# Side-chain swaps in a minibinder for a Lachnospiraceae Hpt domain

An arginine marks this site on the Hpt domain-containing protein from Lachnospiraceae, offering its backbone to the first strand of a 64-residue minibinder. The binder's helix lies across the neighboring target helices. All structures and binding effects here are computed, and none has been tested experimentally.

Target sequence: MTQQDKDLLEQNGFDVQGALHRFINNDTLYQQCLNKFLDDASYGQLQEAMKQGDCQAAFREAHTMKGFVSNLGMMELYEAVSAVVEILRTGNMEVSQQMQILDEIYAKDRKILEEIKSHTI

Starting binder sequence: SIELIVTLRVRQPDGDIASEKIIATKDDNGDITVTVIPTSSPIDEYDEPAVDKMVEIFIDILRQ

The predicted pose of the binder on its target:
Amino acid sequence: MTQQDKDLLEQNGFDVQGALHRFINNDTLYQQCLNKFLDDASYGQLQEAMKQGDCQAAFREAHTMKGFVSNLGMMELYEAVSAVVEILRTGNMEVSQQMQILDEIYAKDRKILEEIKSHTI
Amino acid sequence: SIELIVTLRVRQPDGDIASEKIIATKDDNGDITVTVIPTSSPIDEYDEPAVDKMVEIFIDILRQ
């Protein structure tokens, strides 16, 4: 992971220094975990649970996503998913506005992470 | 032998920080072991899925 990659992430709301501190400055492991985020099923399963009206499953998937993105330093996505988690925690599925914000940030973050992944090939 | 380490930190809604250290190793025989070391501020039940997710990722990385 280059310094330019780290700068791009930080310019886009990632707390790279906080994340690397948690990973004991292991840049390779941090990037491997970011790449695994691209393959992670939690977002797709959250979307499916919302479509099915399954609040308990939606909460479970959103809560998993919250903790995962937090530790990767994805702070914008963390805040968006946290808002969804807190509403779902009460059994309320009226989260369409929060999900729209989450979807926009998720798409932005995927694009950035896919670009950085291409730099290591 | 390969060793992966992270200290997960989760900020609770009340502002407290829960953390656990995850250590995953793959020895020269290809055996994978995962150790989760609790801290003085254990992760609550709502953040346990984040620990499980990171353990799955470390195992997946080591199996590559």

Each variant is built on and compared with the template, the best design up to that point. Swaps are always in the binder.

## Leu4Ile

Leu4Ile is predicted to bind far less tightly than the template. Leu4, on the first strand, rests against target Leu29, while the isoleucine variant has no reliable docking position. Both side chains are hydrophobic and equal in size, so branching nearer the backbone may spoil the fit. Leu4 stays.

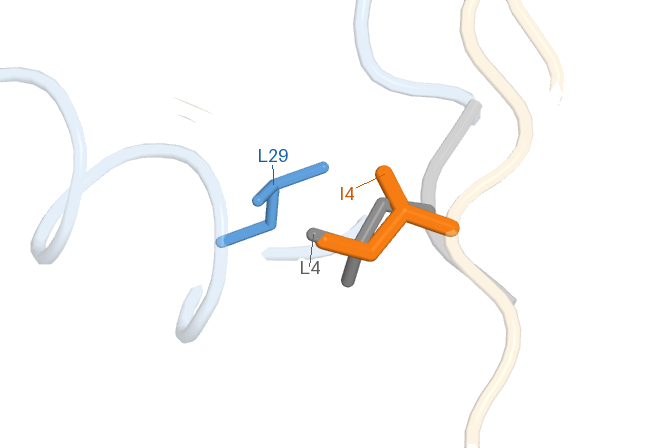
Leu4Ile beside target Leu29, with the old side chain gray, the new one orange and target residues blue. Each close-up shows one of several predicted models, with close polar atoms joined by dashes; only those that persist from model to model count as bonds in the text.

## Glu45Lys/Lys53Glu/Met54Glu/Ile61Val

Together, these helix swaps appear to strongly disfavor binding in the model, which cannot place the variant with confidence. In the template, Lys53 forms a salt bridge with target Asp40, Met54 lies against target Phe68, and Ile61 meets target Gln32. Glu45 has no consistent partner. New acids beside an aspartate and an aromatic ring are plausible liabilities, but no single swap can be blamed. The set is dropped.

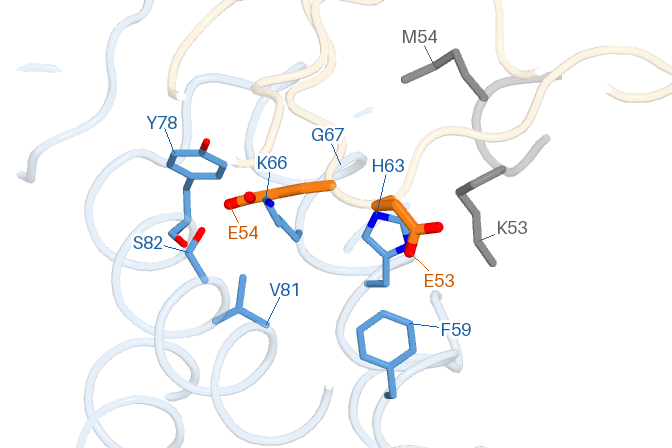
Lys53Glu and Met54Glu laid onto the earlier design's pose, with target residues including Phe59, His63, Lys66 and Gly67.

## Ile5Gln

Relative to the template, Ile5Gln is predicted to bind better. Both the old and new strand residues touch target Ile24, and binder Met54 gains contact with target Phe23. A polar side chain may suit this position, though the contacts do not settle why. Gln5 enters the template.

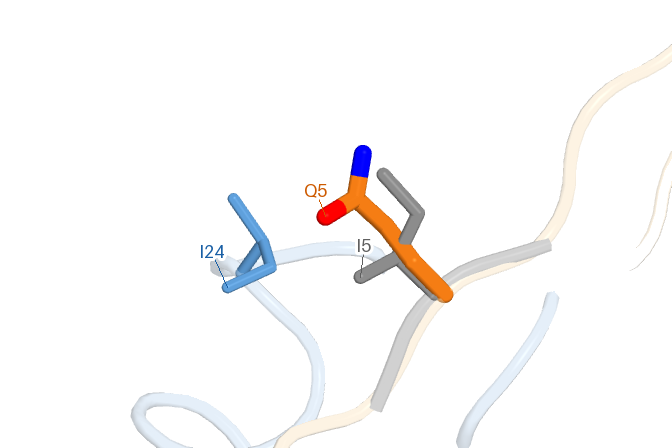
Ile5Gln beside target Ile24.

## Phe58Tyr

Predicted binding is much worse with Phe58Tyr. Phe58 extends from the helix onto target Phe23 and Leu29, whereas the tyrosine variant finds no dependable pose. The added hydroxyl probably lacks room or a hydrogen-bond partner in this hydrophobic patch. Phe58 stays.

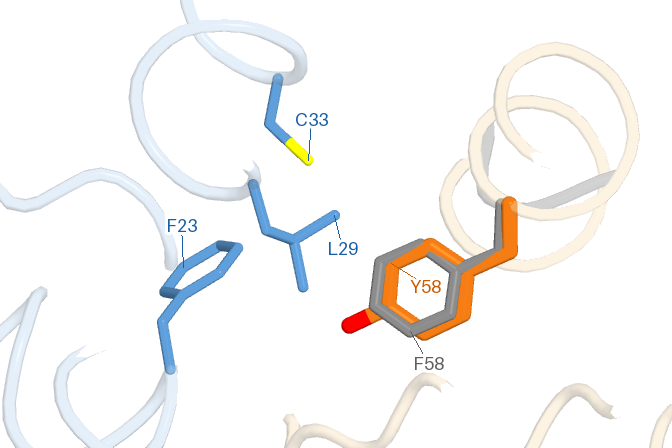
Phe58Tyr with target Phe23, Leu29 and Cys33.

## Ile61Val

The Ile61Val variant is expected to bind far more weakly than the template. Ile61 lies against target Gln32, and with valine the modeled docking becomes uncertain. Valine is just one methyl group smaller, which suggests that reach matters at this end of the helix. Ile61 is kept.

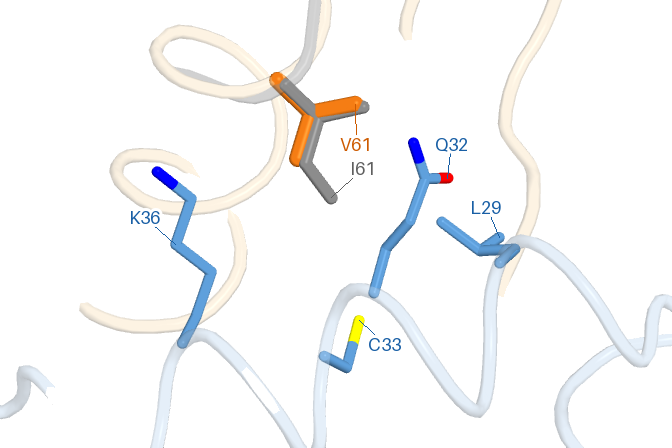
Ile61Val laid onto the earlier design's pose, with target Leu29, Gln32, Cys33 and Lys36.

## Thr7Gln

On its own, Thr7Gln appears to favor binding in the model. Either residue makes the same backbone-to-backbone hydrogen bond with target Arg22, so the contacts leave the gain unexplained. Gln7 is carried forward.

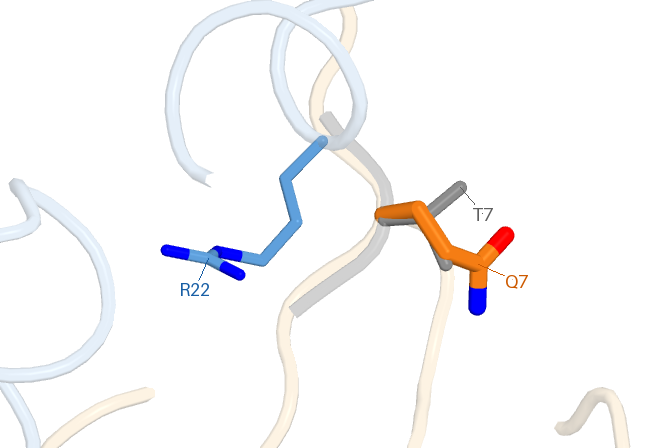
Thr7Gln beside target Arg22.

## Gln7Val/Asp60Ala/Ile61Val/Gln64Asn

This variant is predicted to bind far worse than the template. Val7 keeps the backbone bond to target Arg22, and positions 60 and 64 only graze the target before and after. Ile61 now reaches both Gln32 and Lys36 on the target, but valine retains only Gln32. Binder Met54 also leaves target Phe23. Given its effect alone, Ile61Val is the likeliest cause, although the others may contribute. None is kept.

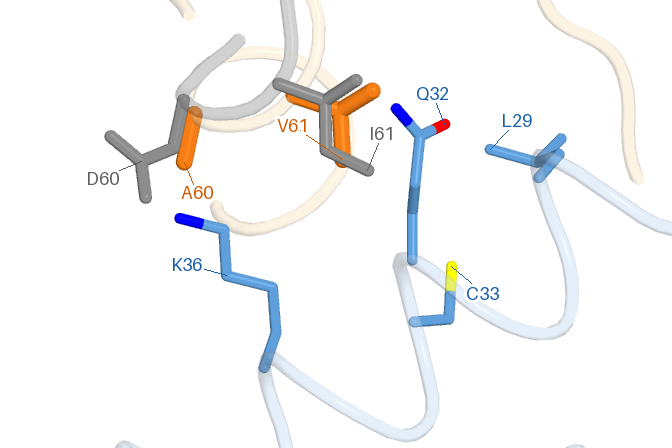
Ile61Val and Asp60Ala with target Leu29, Gln32, Cys33 and Lys36.

## Gln5Gly

Computed binding worsens with Gln5Gly. In the current template Gln5 only brushes target Arg22, Phe23, Ile24 and Leu29, as does glycine. The contacts therefore say little, but glycine's flexibility may loosen the strand. Gln5 stays.

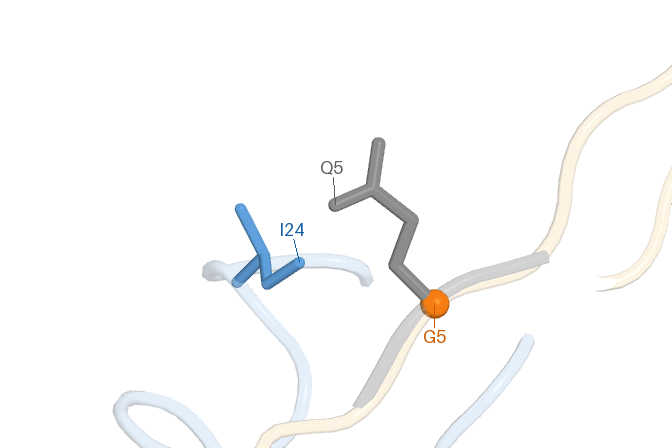
Gln5Gly beside target Ile24.

## Arg9Glu

Arg9Glu is predicted to bind more tightly than the template. Arg9, on the first strand, places its positive charge close to target Arg22. Glutamate forms a salt bridge there instead, while keeping the packing on Arg22 and the backbone hydrogen bond to target Asn71. The gain could come from removing the arginine as much as from adding the acid. Glu9 joins the template.

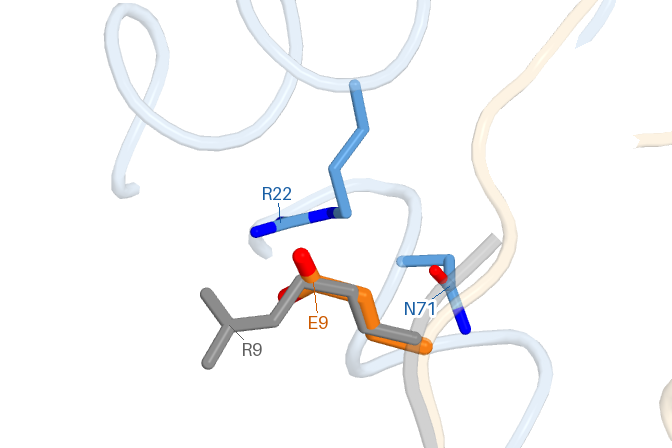
Arg9Glu with target Arg22 and Asn71.

## Glu9Lys

Taken alone, Glu9Lys appears binding-neutral in the model. Lysine gives up the salt bridge but still lies along target Arg22 and keeps the backbone bond to target Asn71. Binder Tyr46 also loses target Phe59 and His63. Since a positive residue does about as well as glutamate, charge alone is unlikely to explain the previous gain. Glu9 remains.

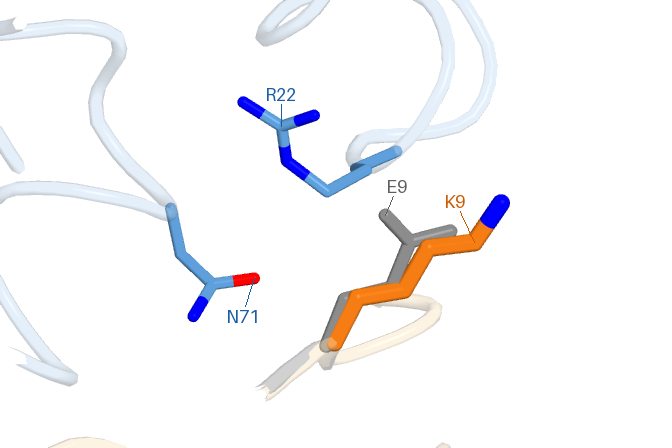
Glu9Lys with target Arg22 and Asn71.

## Ala50Leu

Compared with the template, Ala50Leu is expected to bind better. Ala50 sits on the helix over target Gly67, and leucine extends that contact to target Phe68. Glycine's lack of a side chain plausibly leaves room for a larger hydrophobic group. Binder Lys53 gains a hydrogen bond to target Ser42 and leaves target Thr64, while binder Ile57 and Phe58 lose touch with target Cys33. Leu50 is adopted.

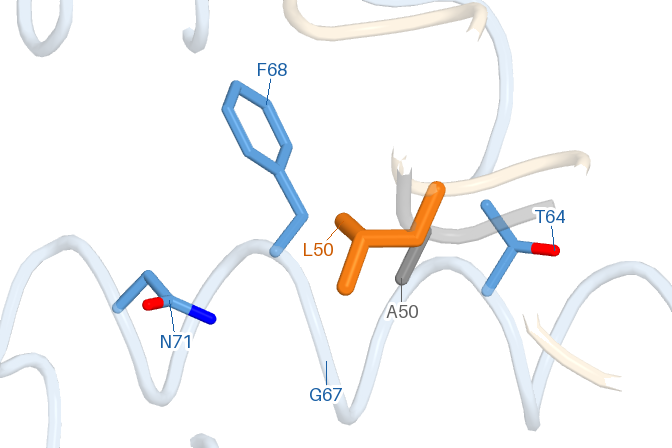
Ala50Leu with target Thr64, Gly67, Phe68 and Asn71.

## Gln5Thr

Predicted binding holds steady with Gln5Thr. Threonine settles against target Ile24, which glutamine only skims, yet the closer contact brings no clear benefit. Either polar side chain seems to serve, and the template keeps Gln5.

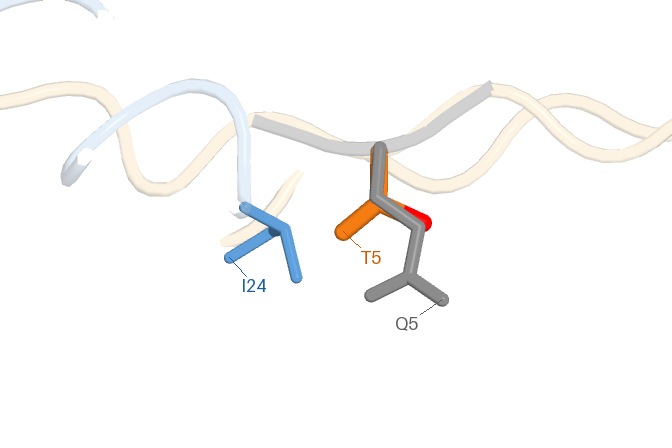
Gln5Thr beside target Ile24.

## Leu8Tyr/Tyr46Trp/Asp47Leu/Phe58Met

This variant is expected to bind far less tightly than the template. Tyr8 keeps leucine's contact with target Asn71 and adds a hydrogen bond to the backbone of target Gly67. Trp46 holds target His63 but loses Phe59, and Leu47 cannot make aspartate's hydrogen bond to His63. Met58 has no stable contact, where phenylalanine covered target Phe23 and Leu29.

Binder Val6, Leu50 and Lys53 also lose their packing against target Arg22, Phe68 and Asp40, respectively. Removing the Phe58 ring is a plausible cause, but it is not isolated here. The template is unchanged.

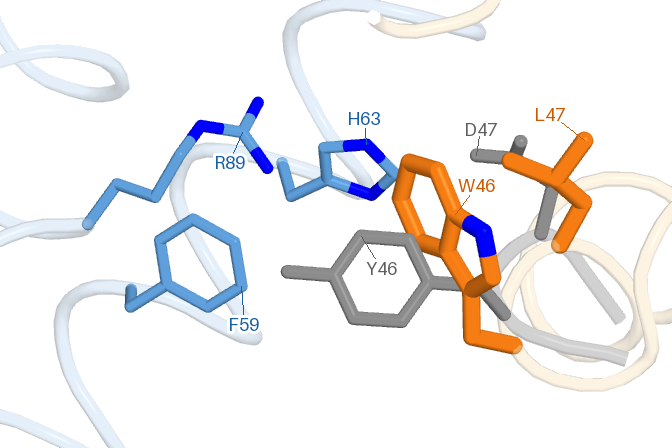
Tyr46Trp and Asp47Leu with target Phe59, His63 and Arg89.

## Gln5Thr/Gln7Ile/Thr25Ile/Glu45Pro

As a group, these swaps appear to leave modeled binding about the same. Thr5 and Ile7 both pack against target Ile24, and Ile7 preserves the backbone bond to target Arg22. Position 25, on the second strand, and position 45, on the helix, have no lasting target contact in either design. The extra packing may be worth little, or the other swaps may offset it. The set is not adopted.

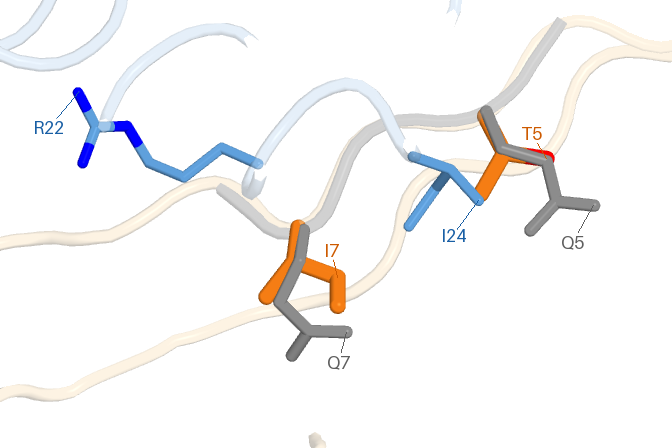
Gln5Thr and Gln7Ile with target Arg22 and Ile24.

## Ile57Val

Ile57Val is predicted to bind about as well as the template. Valine keeps this helix position's contacts with target Lys36 and Phe68. Binder Lys53 regains target Thr64, while binder Met54 loses target Phe23. Unlike position 61, this one seems able to spare a methyl group. Ile57 is retained.

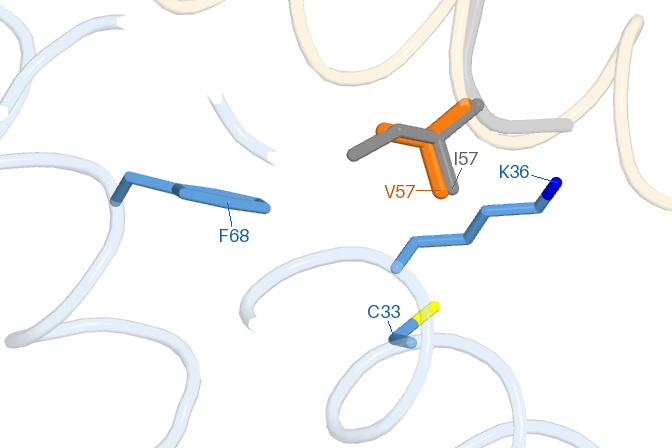
Ile57Val with target Cys33, Lys36 and Phe68.

## Gln7Glu

Computed binding is essentially unchanged by Gln7Glu. The backbone hydrogen bond to target Arg22 persists, and the new acid forms no salt bridge with it. Sitting next to the arginine seems insufficient to make a negative charge useful. Gln7 stays.

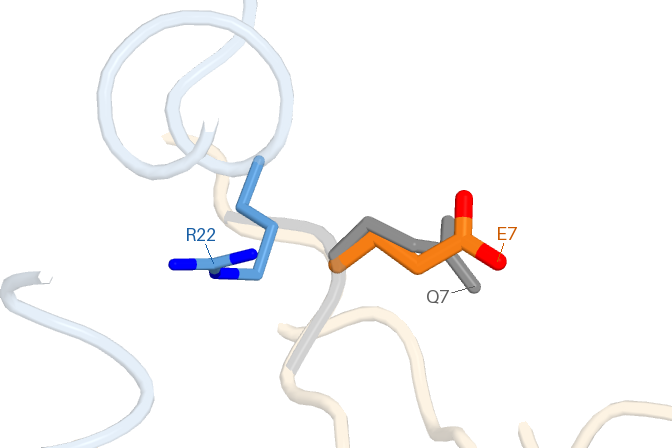
Gln7Glu beside target Arg22.

## Leu50Arg

The Leu50Arg variant is predicted to bind far more weakly than the template. Arginine still covers target Gly67 but loses target Phe68, and binder Glu9 loses its hold on target Arg22 and Asn71. New contacts, from binder Pro49 to target Thr64 and binder Met54 to target Asn71, do not compensate. A long, charged side chain probably fits poorly here and shifts the binder. Leu50 remains.

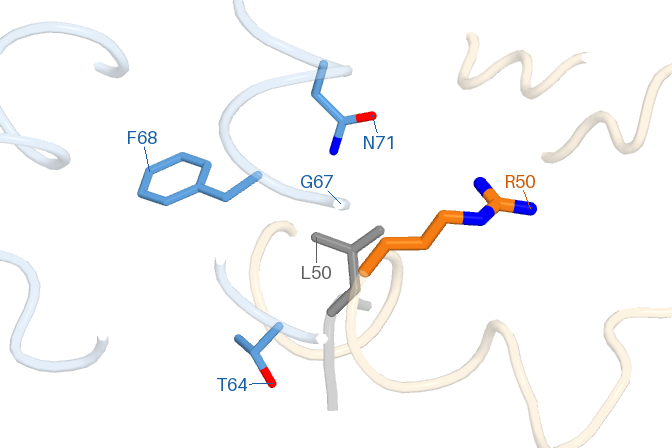
Leu50Arg with target Thr64, Gly67, Phe68 and Asn71.

## Gln5Thr/Gln7Ile/Glu20Val/Tyr46Asp

Taken together, these swaps appear to favor binding in the model. Thr5 and Ile7 again meet target Ile24, with the backbone bond to target Arg22 intact. Position 20, on the second strand, has no regular target contact before or after. Asp46 merely grazes target His63, where tyrosine lay against both Phe59 and His63. Binder Asp47 loses its hydrogen bond to His63, and binder Met54 leaves target Phe23.

The same swaps at positions 5 and 7 belonged to a neutral set earlier, so Glu20Val or Tyr46Asp may contribute, but the contacts do not show how. All four enter the template.

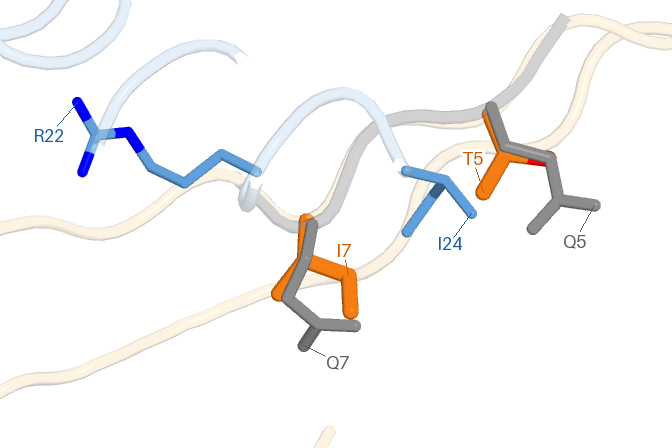
Gln5Thr and Gln7Ile with target Arg22 and Ile24.

## Lys53Tyr

Relative to the template, Lys53Tyr is expected to bind worse. Tyrosine still lies against target Asp40 and Phe68 and hydrogen-bonds to Asp40. It gives up lysine's salt bridge, along with the hydrogen bond to target Ser42 and the contact with target Thr64. Binder Met54 regains target Phe23, but a neutral ring seems a poor substitute for a flexible, positive side chain here. Lys53 stays.

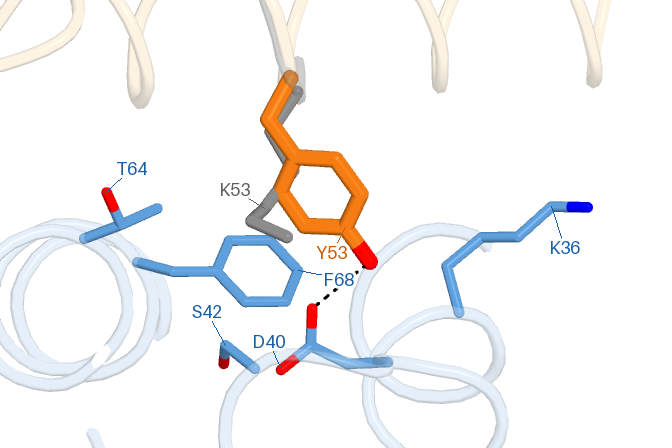
Lys53Tyr with target Lys36, Asp40, Ser42, Thr64 and Phe68.

## The final design

The best design overall is the Gln5Thr/Gln7Ile/Glu20Val/Tyr46Asp variant, which differs from the start by Ile5Thr/Thr7Ile/Arg9Glu/Glu20Val/Tyr46Asp/Ala50Leu. It is predicted to bind far better than the starting binder, and its interface is modeled with confidence.

Final binder sequence: SIELTVILEVRQPDGDIASVKIIATKDDNGDITVTVIPTSSPIDEDDEPLVDKMVEIFIDILRQ

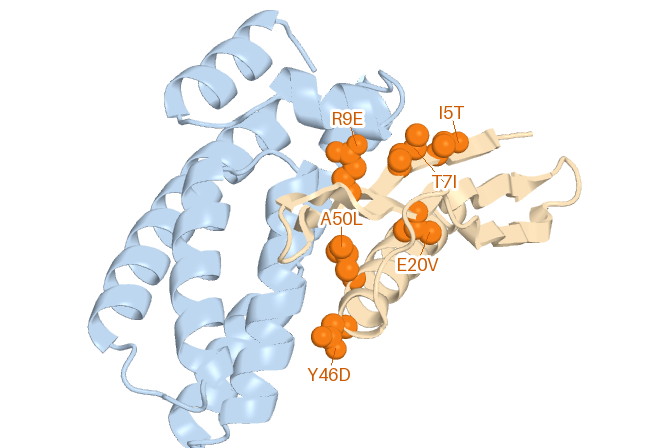
The final complex, with the target pale blue, the binder pale orange and side chains that differ from the start as orange spheres.

## What this target wants from a binder

The predictions favor a hydrophobic helix face anchored by a lysine. Leu50, Met54 and Ile57 gather around target Phe68, with valine also tolerated at 57. Lys53 adds its own Phe68 contact and pairs with target Asp40 and Ser42. Shape appears most critical at Leu4 and Phe58, against target Leu29, and at Ile61, against target Gln32.

On the strand, the models favor keeping the backbone bonds from position 7 to target Arg22 and from position 9 to target Asn71, with Val6 and Leu8 packed alongside. Position 5 suits glutamine or threonine. Position 7 accepts glutamine, glutamate or, in combination, isoleucine. Glutamate and lysine do similarly well at 9, and close contact with target His63 seems dispensable.

The predictions argue against glycine at 5, arginine at 9 or 50, and tyrosine at 53. They also warn against the seemingly conservative swaps Leu4Ile, Phe58Tyr and Ile61Val.